The starting design was a helical minibinder of 77 residues that lay with its first two helices against the bacterial endoribonuclease YbeY. All structures and binding outcomes described here were computed, and none came from an assay.

Target sequence: MEVLISNRQEQFAIDLDFIKAVAEEIMRFEASPENAELSLVFCDDDFIQKLNRDYRGKNQPTDVLSFPMDEEQFESEIRMLGDIVISTETAARQAESLKHPVLLELVFLLIHGLLHLHGYEHSGKVTRKRMREREVTIFRHLCEKKMLSCIEGEEPAPIIKRAIAVD

Starting design: MTFREFWDLLEADGLSFAKARVLLKAFYRYRRIAQQPDPARRRAAFAEWKREVKALESQVSPRSKAYRALLELARRQ

The predicted pose of the binder on its target:
């Protein structure tokens, strides 16, 4: 698996090696091929707002955008999933509002983006509930793998709080 | 050429997201065609792909390192 990161912002320190490891684990959990490839961009609100306007017709920032490699799939060993673009500025505001670390918010947005690339949004039906349940499942998996700390003492589970907020 | 090698050329180019993505799609298509086991189908697919790469001239600077890499791959096919 190959996760290549373009960090286009300097306001927030990001542990890129940790993010790559988390992305690879999510991709394995979603049964991506071992040769799967991902483009991941961290940016500011101005950068993502332009993309949101140009690709979604919405002239406002957003937290994450996903761009599938929507080439016709045929029997190929090479699997390019696409691009995920995350605004660290929006992620930081969301993390503050939910009272958890920015890193946890970045992981949630990464899970959300990767589920889109695996087709959760494209089926278009009762997708919101199904995707939310899958996001929680993946978060728990990362905790079981000891890549995240999901419960620390008496604090509410951030995963459940975040999943409800995305509603 | 690996995905990492091509990615590094894209980053060095400093292209807009849209232009970088067009070049990345062309590189991904090249790699898929290279894995076609039937030589006749592979040759036909590369012929189409070469025309697509040349057509990108209207969208991307000829000084782009990533685009030059695609042109070089096209010459070898």
């Amino acid at each position: 698996m190959e996760v290549l990161i373009s960090n286009r912002q300097e306001q927030f320190a990001i542990d890129l090696d940790f993010i790559k490891a988390v992305a690879e684990e999510i991709m394995r959990f979603e049964a991506s091929p071992e040769n799967a490839e991902l483009s991941l961009v961290f940016c500011d609100d101005d950068f993502i707002q332009k993309l949101n306007r140009d690709y979604r017709g919405k002239n406002q920032p957003t937290d994450v955008l996903s761009f599938p490699m929507d080439e016709e799939q045929f029997e190929s060993e090479i699997r390019m999933l696409g691009d995920i673009v995350i605004s660290t500025e929006t992620a930081a505001r969301q993390a503050e509002s939910l009272k958890h670390p920015v890193l946890l918010e970045l992981v949630f947005l990464l899970i959300h983006g990767l589920l889109h690339l695996h087709g959760y949004e494209h089926s278009g039906k009762v997708t919101r509930k199904r995707m939310r349940e899958r996001e929680v499942t993946i978060f728990r998996h990362l905790c079981e793998k000891k890549m995240l700390s999901c419960i620390e003492g008496e604090e509410p589970a951030p995963i459940i709080k975040r999943a409800i907020a995305v509603d | 050429m690996t995905f990492r090698e091509f990615w590094d050329l894209l980053e060095a180019d400093g292209l807009s997201f849209a232009k970088a993505r067009v070049l990345l799609k062309a590189f991904y298509r090249y790699r898929r065609i290279a894995q076609q086991p039937d030589p006749a189908r592979r040759r036909a697919a590369f012929a189409e792909w070469k025309r697509e790469v040349k057509a990108l001239e209207s969208q991307v600077s000829p000084r782009s390192k990533a685009y030059r890499a695609l042109l070089e791959l096209a010459r070898r096919q």

On binder helix 1, Phe3 and Trp7 rested on the target's strands around Leu4, while Arg4 and Glu11 formed salt bridges with target Glu2 and Arg8. On helix 2, Phe17 sat among target Leu51, Tyr55, Phe67, Asp83 and Val85. Binder Arg21, Lys25 and Arg31 paired with target Asp83, Asp70 and Glu37, respectively, and binder Tyr28 and Gln35 lay along the target loop containing Ile78.

Round 1 made the swap p.Phe17Tyr, adding a hydroxyl to the ring beside target Leu51, Phe67 and Val85. The variant was predicted to bind far more weakly and was dropped. It could not be placed reliably on the target, so a cost for burying the hydroxyl was only a possible explanation.

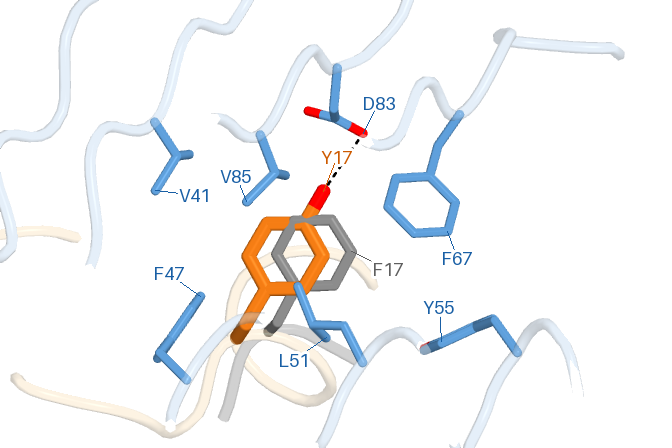
The p.Phe17Tyr swap, with the old side chain gray, the new one orange, and target residues including Leu51, Phe67 and Val85 blue. Each close-up shows one of several predicted models, with close polar atoms joined by dashes; only those that persist from model to model count as bonds in the text.

Round 2 combined p.Arg21Ser, p.Tyr28Ile and p.Gln35Tyr. Arg21 had held target Asp83 and the backbone of Phe67 and Pro68, Tyr28 had covered target Met69, Ile78 and Met80, and Gln35 had hydrogen-bonded to the target backbone at Glu77. This was a far poorer predicted binder. No dependable binding geometry emerged, perhaps because three anchors on helix 2 changed at once.

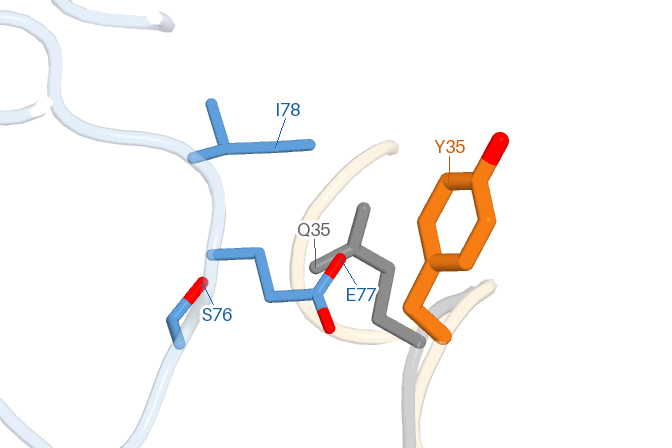
The p.Gln35Tyr swap near target Ser76, Glu77 and Ile78, with the variant overlaid on the earlier design's pose.

Round 3 introduced p.Leu24Lys, where the leucine had only grazed target Met80 and Asp83. The variant was predicted to bind far more tightly and became the best design so far. Lys24 formed a salt bridge with target Asp83 and a hydrogen bond with Ser39. Elsewhere, binder Trp7 gained target Ile5 and binder Phe3 lost target Leu38. The lysine's amine probably satisfied polar groups for which leucine offered no partner.

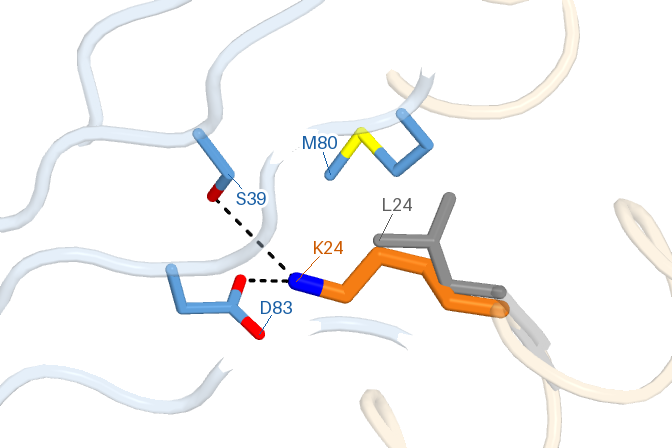
The p.Leu24Lys swap beside target Ser39, Met80 and Asp83.

Round 4 paired p.Arg31Asn with p.Arg32Gln. Arg31 had bridged to target Glu37 and leaned on Ile78, whereas Arg32 had no lasting contact. The pair was computed to be unfavorable. Gln32 reached target Ser76, but Asn31 held nothing consistently, making the lost salt bridge and packing the likelier cause.

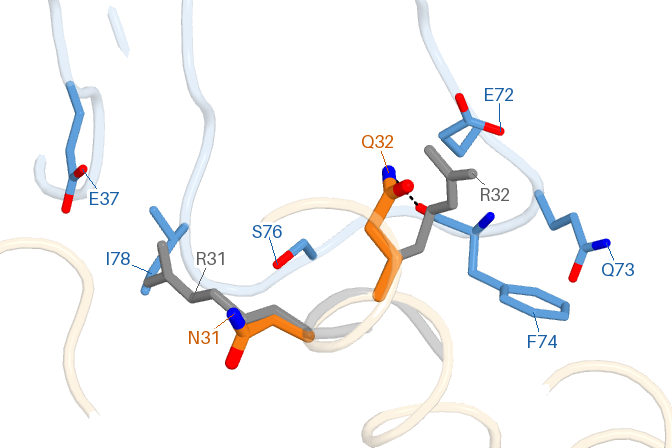
The p.Arg31Asn and p.Arg32Gln swaps with target Glu37, Ser76 and Ile78.

Round 5 applied p.Phe17Tyr to the design carrying Lys24, in which Phe17 touched target Leu51, Phe67, Asp83 and Val85. It was predicted to bind much more weakly. Tyr17 hydrogen-bonded to target Asp83 and met Tyr55 but left Val85. Binder Arg21 lost its bond to the target's Phe67 backbone, and binder Tyr28 lost contact with target Glu37. The hydroxyl may have disturbed the arrangement around an aspartate that already had two basic partners.

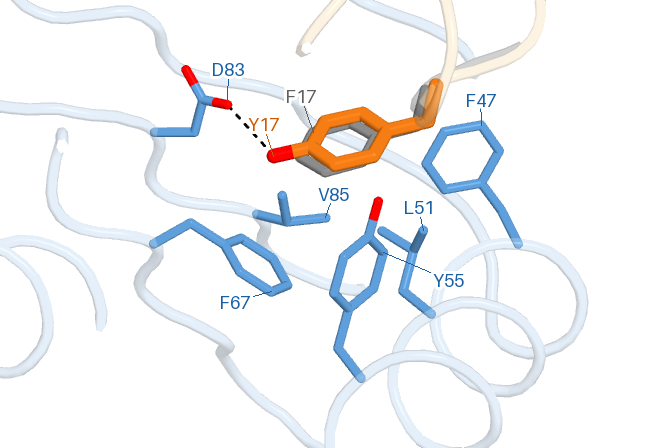
The p.Phe17Tyr swap among target Leu51, Tyr55, Phe67, Asp83 and Val85.

Round 6 brought together p.Phe3Val, p.Phe17Ile and p.Ala18Leu. Phe3 had covered target Leu4, Glu37 and Met80, Phe17 had filled the pocket at target Phe67, and Ala18 had brushed target Tyr55. The set was computed to be strongly unfavorable. Val3 retained only target Glu37, Ile17 touched only target Phe47 and Leu51, and Leu18 made glancing contacts. Binder Arg4 also lost target Glu2 and Leu4. The smaller branched side chains probably could not replace the two rings.

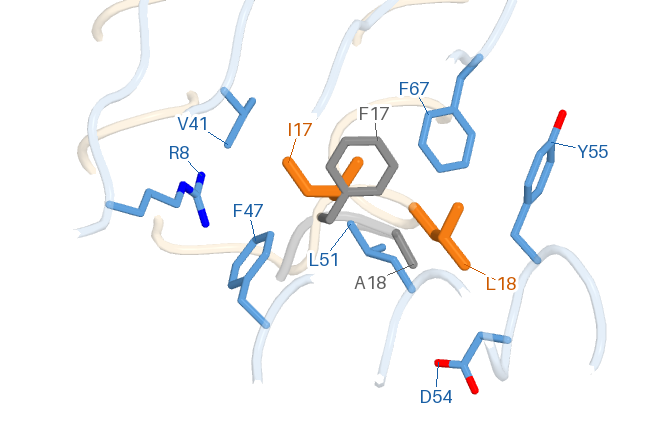
The p.Phe17Ile and p.Ala18Leu swaps near target Phe47, Leu51, Asp54 and Phe67.

Round 7 tested p.Phe17Val, p.Lys24Gln and p.Arg32Ser, replacing the pocket ring, the lysine bound to target Ser39 and Asp83, and an unengaged arginine. A much poorer predicted binder resulted. Its placement was uncertain, although an underfilled pocket and a missing charge were both plausible causes.

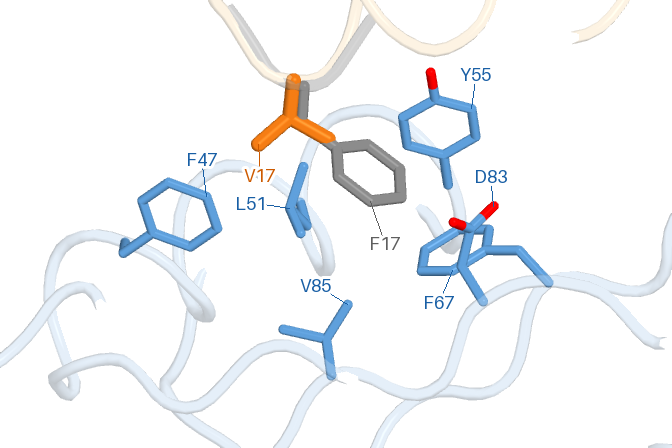
The p.Phe17Val swap among target Leu51, Phe67 and Val85, with the variant superimposed on the earlier design's pose.

Round 8 comprised p.Phe3Met, p.Arg21Tyr and p.Arg32Phe. Phe3 had rested on target Leu4, Glu37 and Met80, Arg21 had linked target Asp83 with the nearby backbone, and Arg32 had lacked a regular partner. The variant was predicted to bind far more weakly, and modelling gave no trustworthy complex. Tyrosine was unlikely to reproduce the charge and hydrogen bonds of Arg21, but that swap was not tested alone.

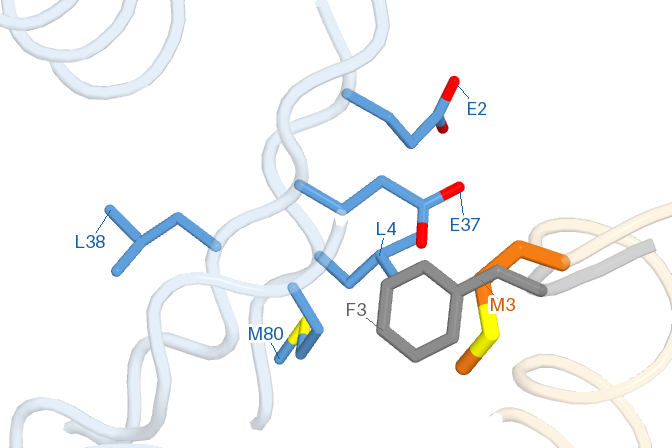
The p.Phe3Met swap beside target Leu4, Glu37 and Met80.

Round 9 made the swaps p.Trp7Phe, p.Arg29Leu and p.Arg32Gln. Trp7 had lain across target Leu4, Ile5 and Ser6, while neither arginine had a stable contact. This was a better predicted binder, and all three swaps were carried forward. Phe7 kept the same strand contacts, Leu29 packed against target Phe74, and Gln32 touched target Phe74 and Ser76 while bonding to the Gln73 backbone. The gain plausibly came from engaging this loop, though no single swap could be credited.

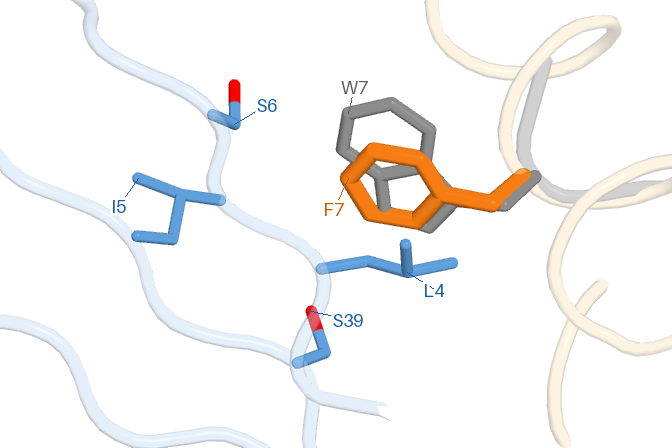
The p.Trp7Phe swap over target Leu4, Ile5 and Ser6.

Round 10 combined p.Phe3Lys, p.Glu11Tyr and p.Lys25Arg. Phe3 had touched target Leu4, Glu37 and Met80, Glu11 had hydrogen-bonded to target Ser6, and Lys25 had paired with target Asp70. Together they were computed to be highly unfavorable. Lys3 formed salt bridges with target Glu2 and Glu37 but gave up Leu4 and Met80. Tyr11 lost the hydrogen bond, while Arg25 kept the salt bridge. The new charge pairs apparently did not repay the lost packing and hydrogen bonding.

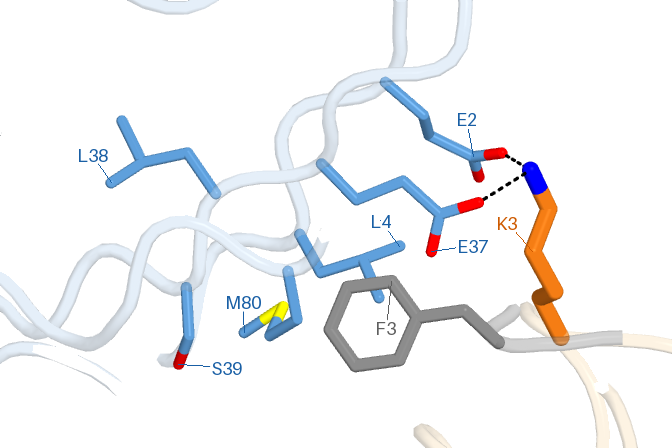
The p.Phe3Lys swap with target Glu2, Leu4, Glu37 and Met80.

Round 11 introduced p.Phe7Tyr, p.Arg21Glu and p.Gln32Met. The old residues had contacted, respectively, the target's strand from Leu4 to Ser6, its Phe67, Pro68 and Asp83, and its loop around Phe74. The variant was a far poorer predicted binder. No reliable pose was found, but repulsion between binder Glu21 and target Asp83 was a reasonable suspect.

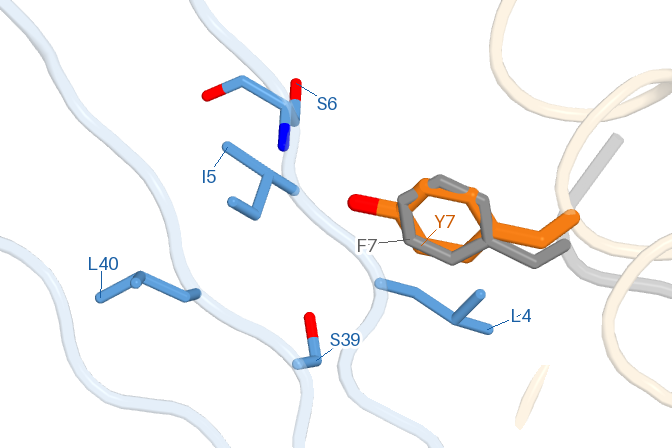
The p.Phe7Tyr swap near target Leu4, Ile5, Ser6 and Ser39.

Round 12 tested p.Phe7Trp, p.Ala18Pro and p.Gln32Arg. Phe7 had lain on the target's first strand, Ala18 had skimmed target Tyr55, and Gln32 had engaged target Gln73, Phe74 and Ser76. The design was predicted to bind more weakly. Trp7 added target Ser39, and Pro18 remained marginal. Arg32 bonded to the target backbone at Phe74 instead of Gln73 and no longer packed against Phe74, so a looser fit to the loop may have contributed.

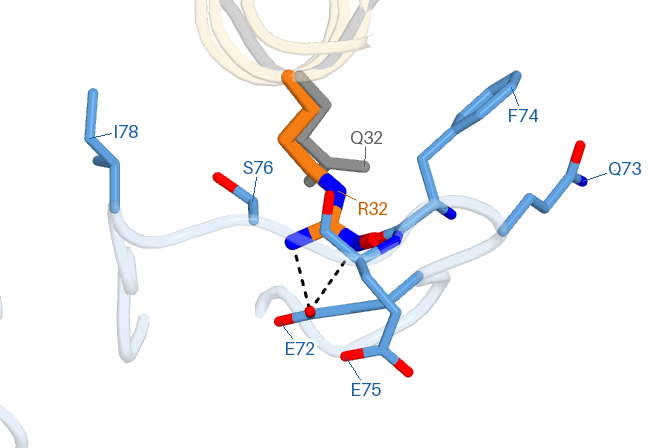
The p.Gln32Arg swap beside target Gln73, Phe74 and Ser76.

Round 13 comprised p.Arg4Glu, p.Tyr28Phe and p.Gln36Glu. Arg4 had paired with target Glu2, Tyr28 had hydrogen-bonded to target Glu37, and Gln36 had held target Phe74 and the Glu75 backbone. The combination was computed to be unfavorable. Glu4 faced the like charge of target Glu2, Phe28 kept its hydrophobic contacts but lost target Glu37, and Glu36 disengaged. Added negative charge probably suited this acidic surface poorly.

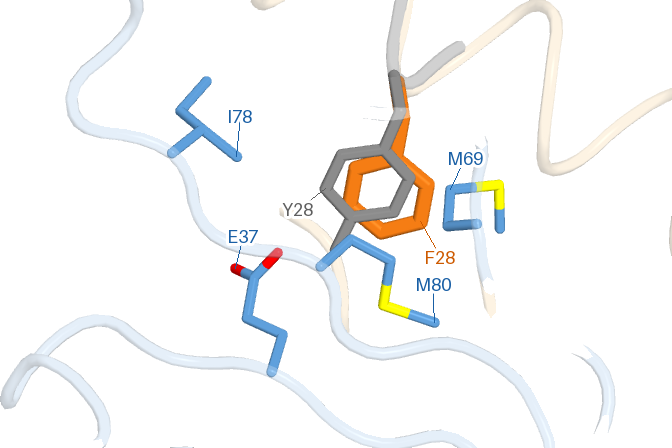
The p.Tyr28Phe swap among target Glu37, Met69, Ile78 and Met80.

Round 14 paired p.Phe3Trp with p.Ala18Pro. Phe3 had covered target Leu4, Glu37 and Met80, and Ala18 had scarcely reached target Tyr55. Predicted to bind more tightly, this variant became the best design so far. Trp3 kept the old contacts and added target Glu2 and Ser39, while Pro18 met target Leu51. Binder Phe17 gained target Phe47, and the backbone of binder Leu15 bonded to target Arg8. The broader ring and a closer seating of helix 2 could both have helped.

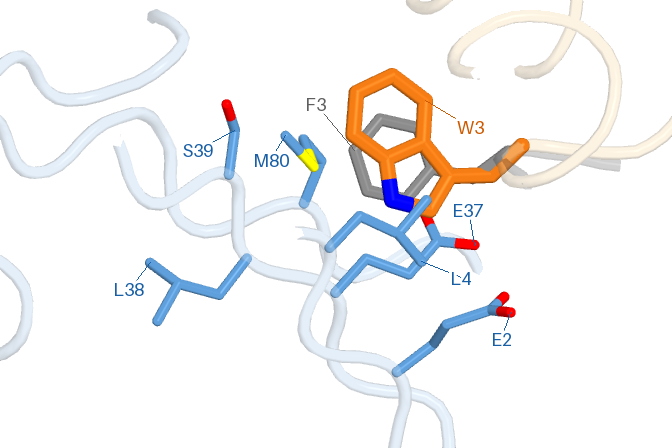
The p.Phe3Trp swap with target Glu2, Leu4, Glu37, Ser39 and Met80.

Round 15 applied p.Arg4Asn and p.Glu11Asp. Arg4 had bridged to target Glu2 and rested on Leu4, and Glu11 had bonded to target Ser6. The result was a much poorer predicted binder. Asp11 preserved that bond, but Asn4 hardly reached either partner, and binder Trp3 lost target Glu2 and Ser39. This pattern suggested that removing the long, charged arginine was the greater cost.

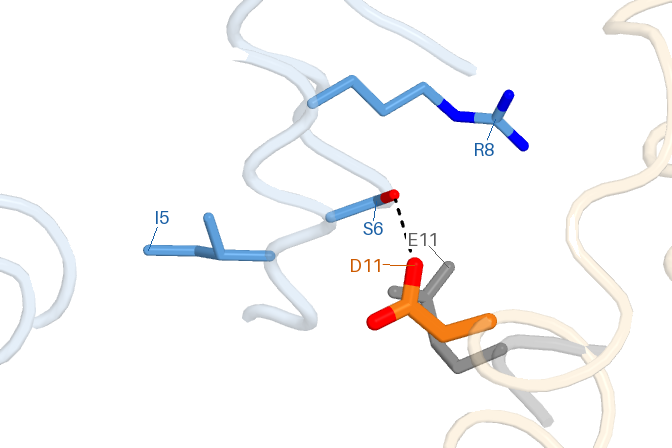
The p.Glu11Asp swap near target Ile5, Ser6 and Arg8.

Round 16 made the swap p.Gly14Asn at a binder loop position with no persistent target contact. Predicted binding was essentially unchanged, and glycine was retained. Asn14 only brushed target Arg8, probably too lightly to matter.

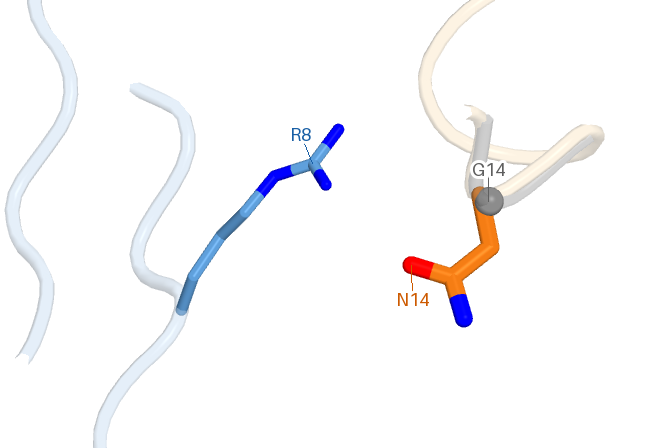
The p.Gly14Asn swap beside target Arg8.

Round 17 introduced p.Gln36Val, where glutamine had touched target Phe74 and bonded to the Glu75 backbone. The swap was computed to be about neutral and was not adopted. Val36 kept the packing without the hydrogen bond, suggesting that this bond contributed little.

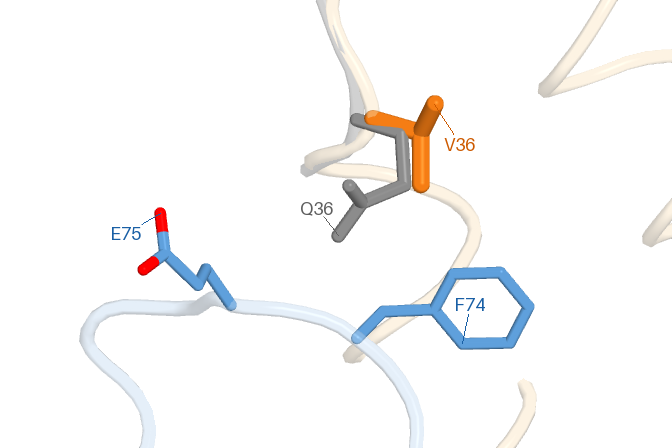
The p.Gln36Val swap next to target Phe74 and Glu75.

Round 18 combined p.Trp3Leu and p.Leu29Arg. Trp3 had spanned target Glu2, Leu4, Glu37, Ser39 and Met80, and Leu29 had lain against target Gln73 and Phe74. The variant was predicted to bind more weakly. Leu3 lost target Ser39 and Met80, Arg29 traded its packing for a hydrogen bond to target Gln73, and binder Phe7 lost target Ile5 and Ser6. Reduced packing on both helices was the likely reason.

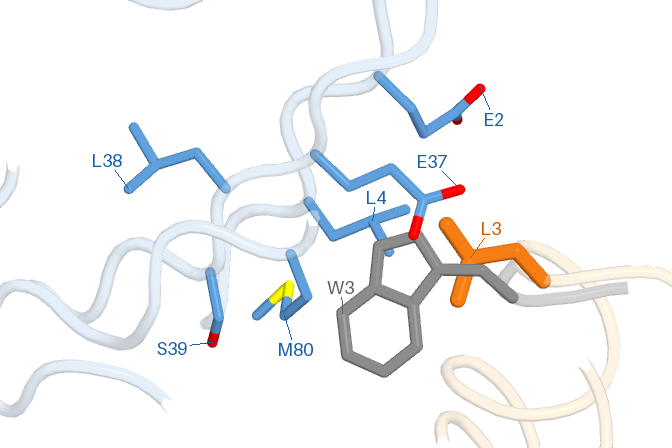
The p.Trp3Leu swap with target Leu4, Glu37, Ser39 and Met80.

The best design overall came from round 14 and was a far better predicted binder than the start, with a confidently modelled interface. It carried p.Phe3Trp, p.Trp7Phe, p.Ala18Pro, p.Leu24Lys, p.Arg29Leu and p.Arg32Gln.

Final design: MTWREFFDLLEADGLSFPKARVLKKAFYLYRQIAQQPDPARRRAAFAEWKREVKALESQVSPRSKAYRALLELARRQ

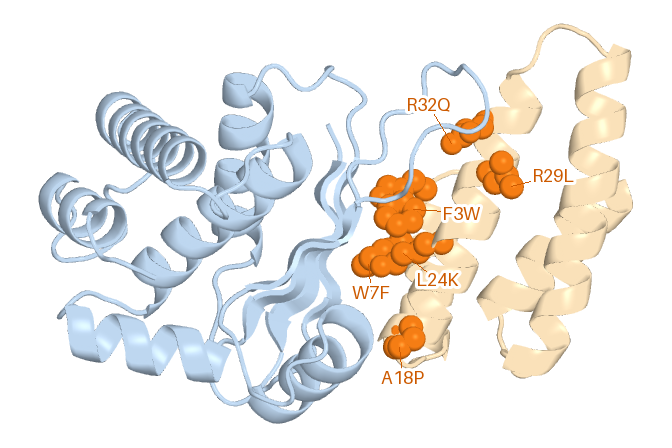
The whole final complex, with the target pale blue, the binder pale orange and the side chains that differ from the start as orange spheres.

The predictions favored aromatic anchors flanked by long, positively charged side chains. On binder helix 1, this meant a large ring at position 3, tryptophan in the best design, with Phe7 along the target strand and Arg4 facing target Glu2. On helix 2, it meant Phe17 in the pocket lined by target Leu51, Phe67 and Val85, and both Arg21 and Lys24 at target Asp83. Further along, binder Lys25 and Arg31 met target Asp70 and Glu37, binder Tyr28 covered target Met69, Ile78 and Met80, and binder Leu29 and Gln32 supplied packing and backbone hydrogen bonds around target Phe74.

The firmest preferences, isolated by single swaps, were lysine over leucine at binder position 24 and phenylalanine over tyrosine at 17. Positions 14 and 36 tolerated asparagine and valine, respectively. The combined swaps argued, less directly, against smaller side chains at 3 or 17, against removing the arginines at 4, 21 or 31, and against placing acidic residues opposite the target's carboxylates.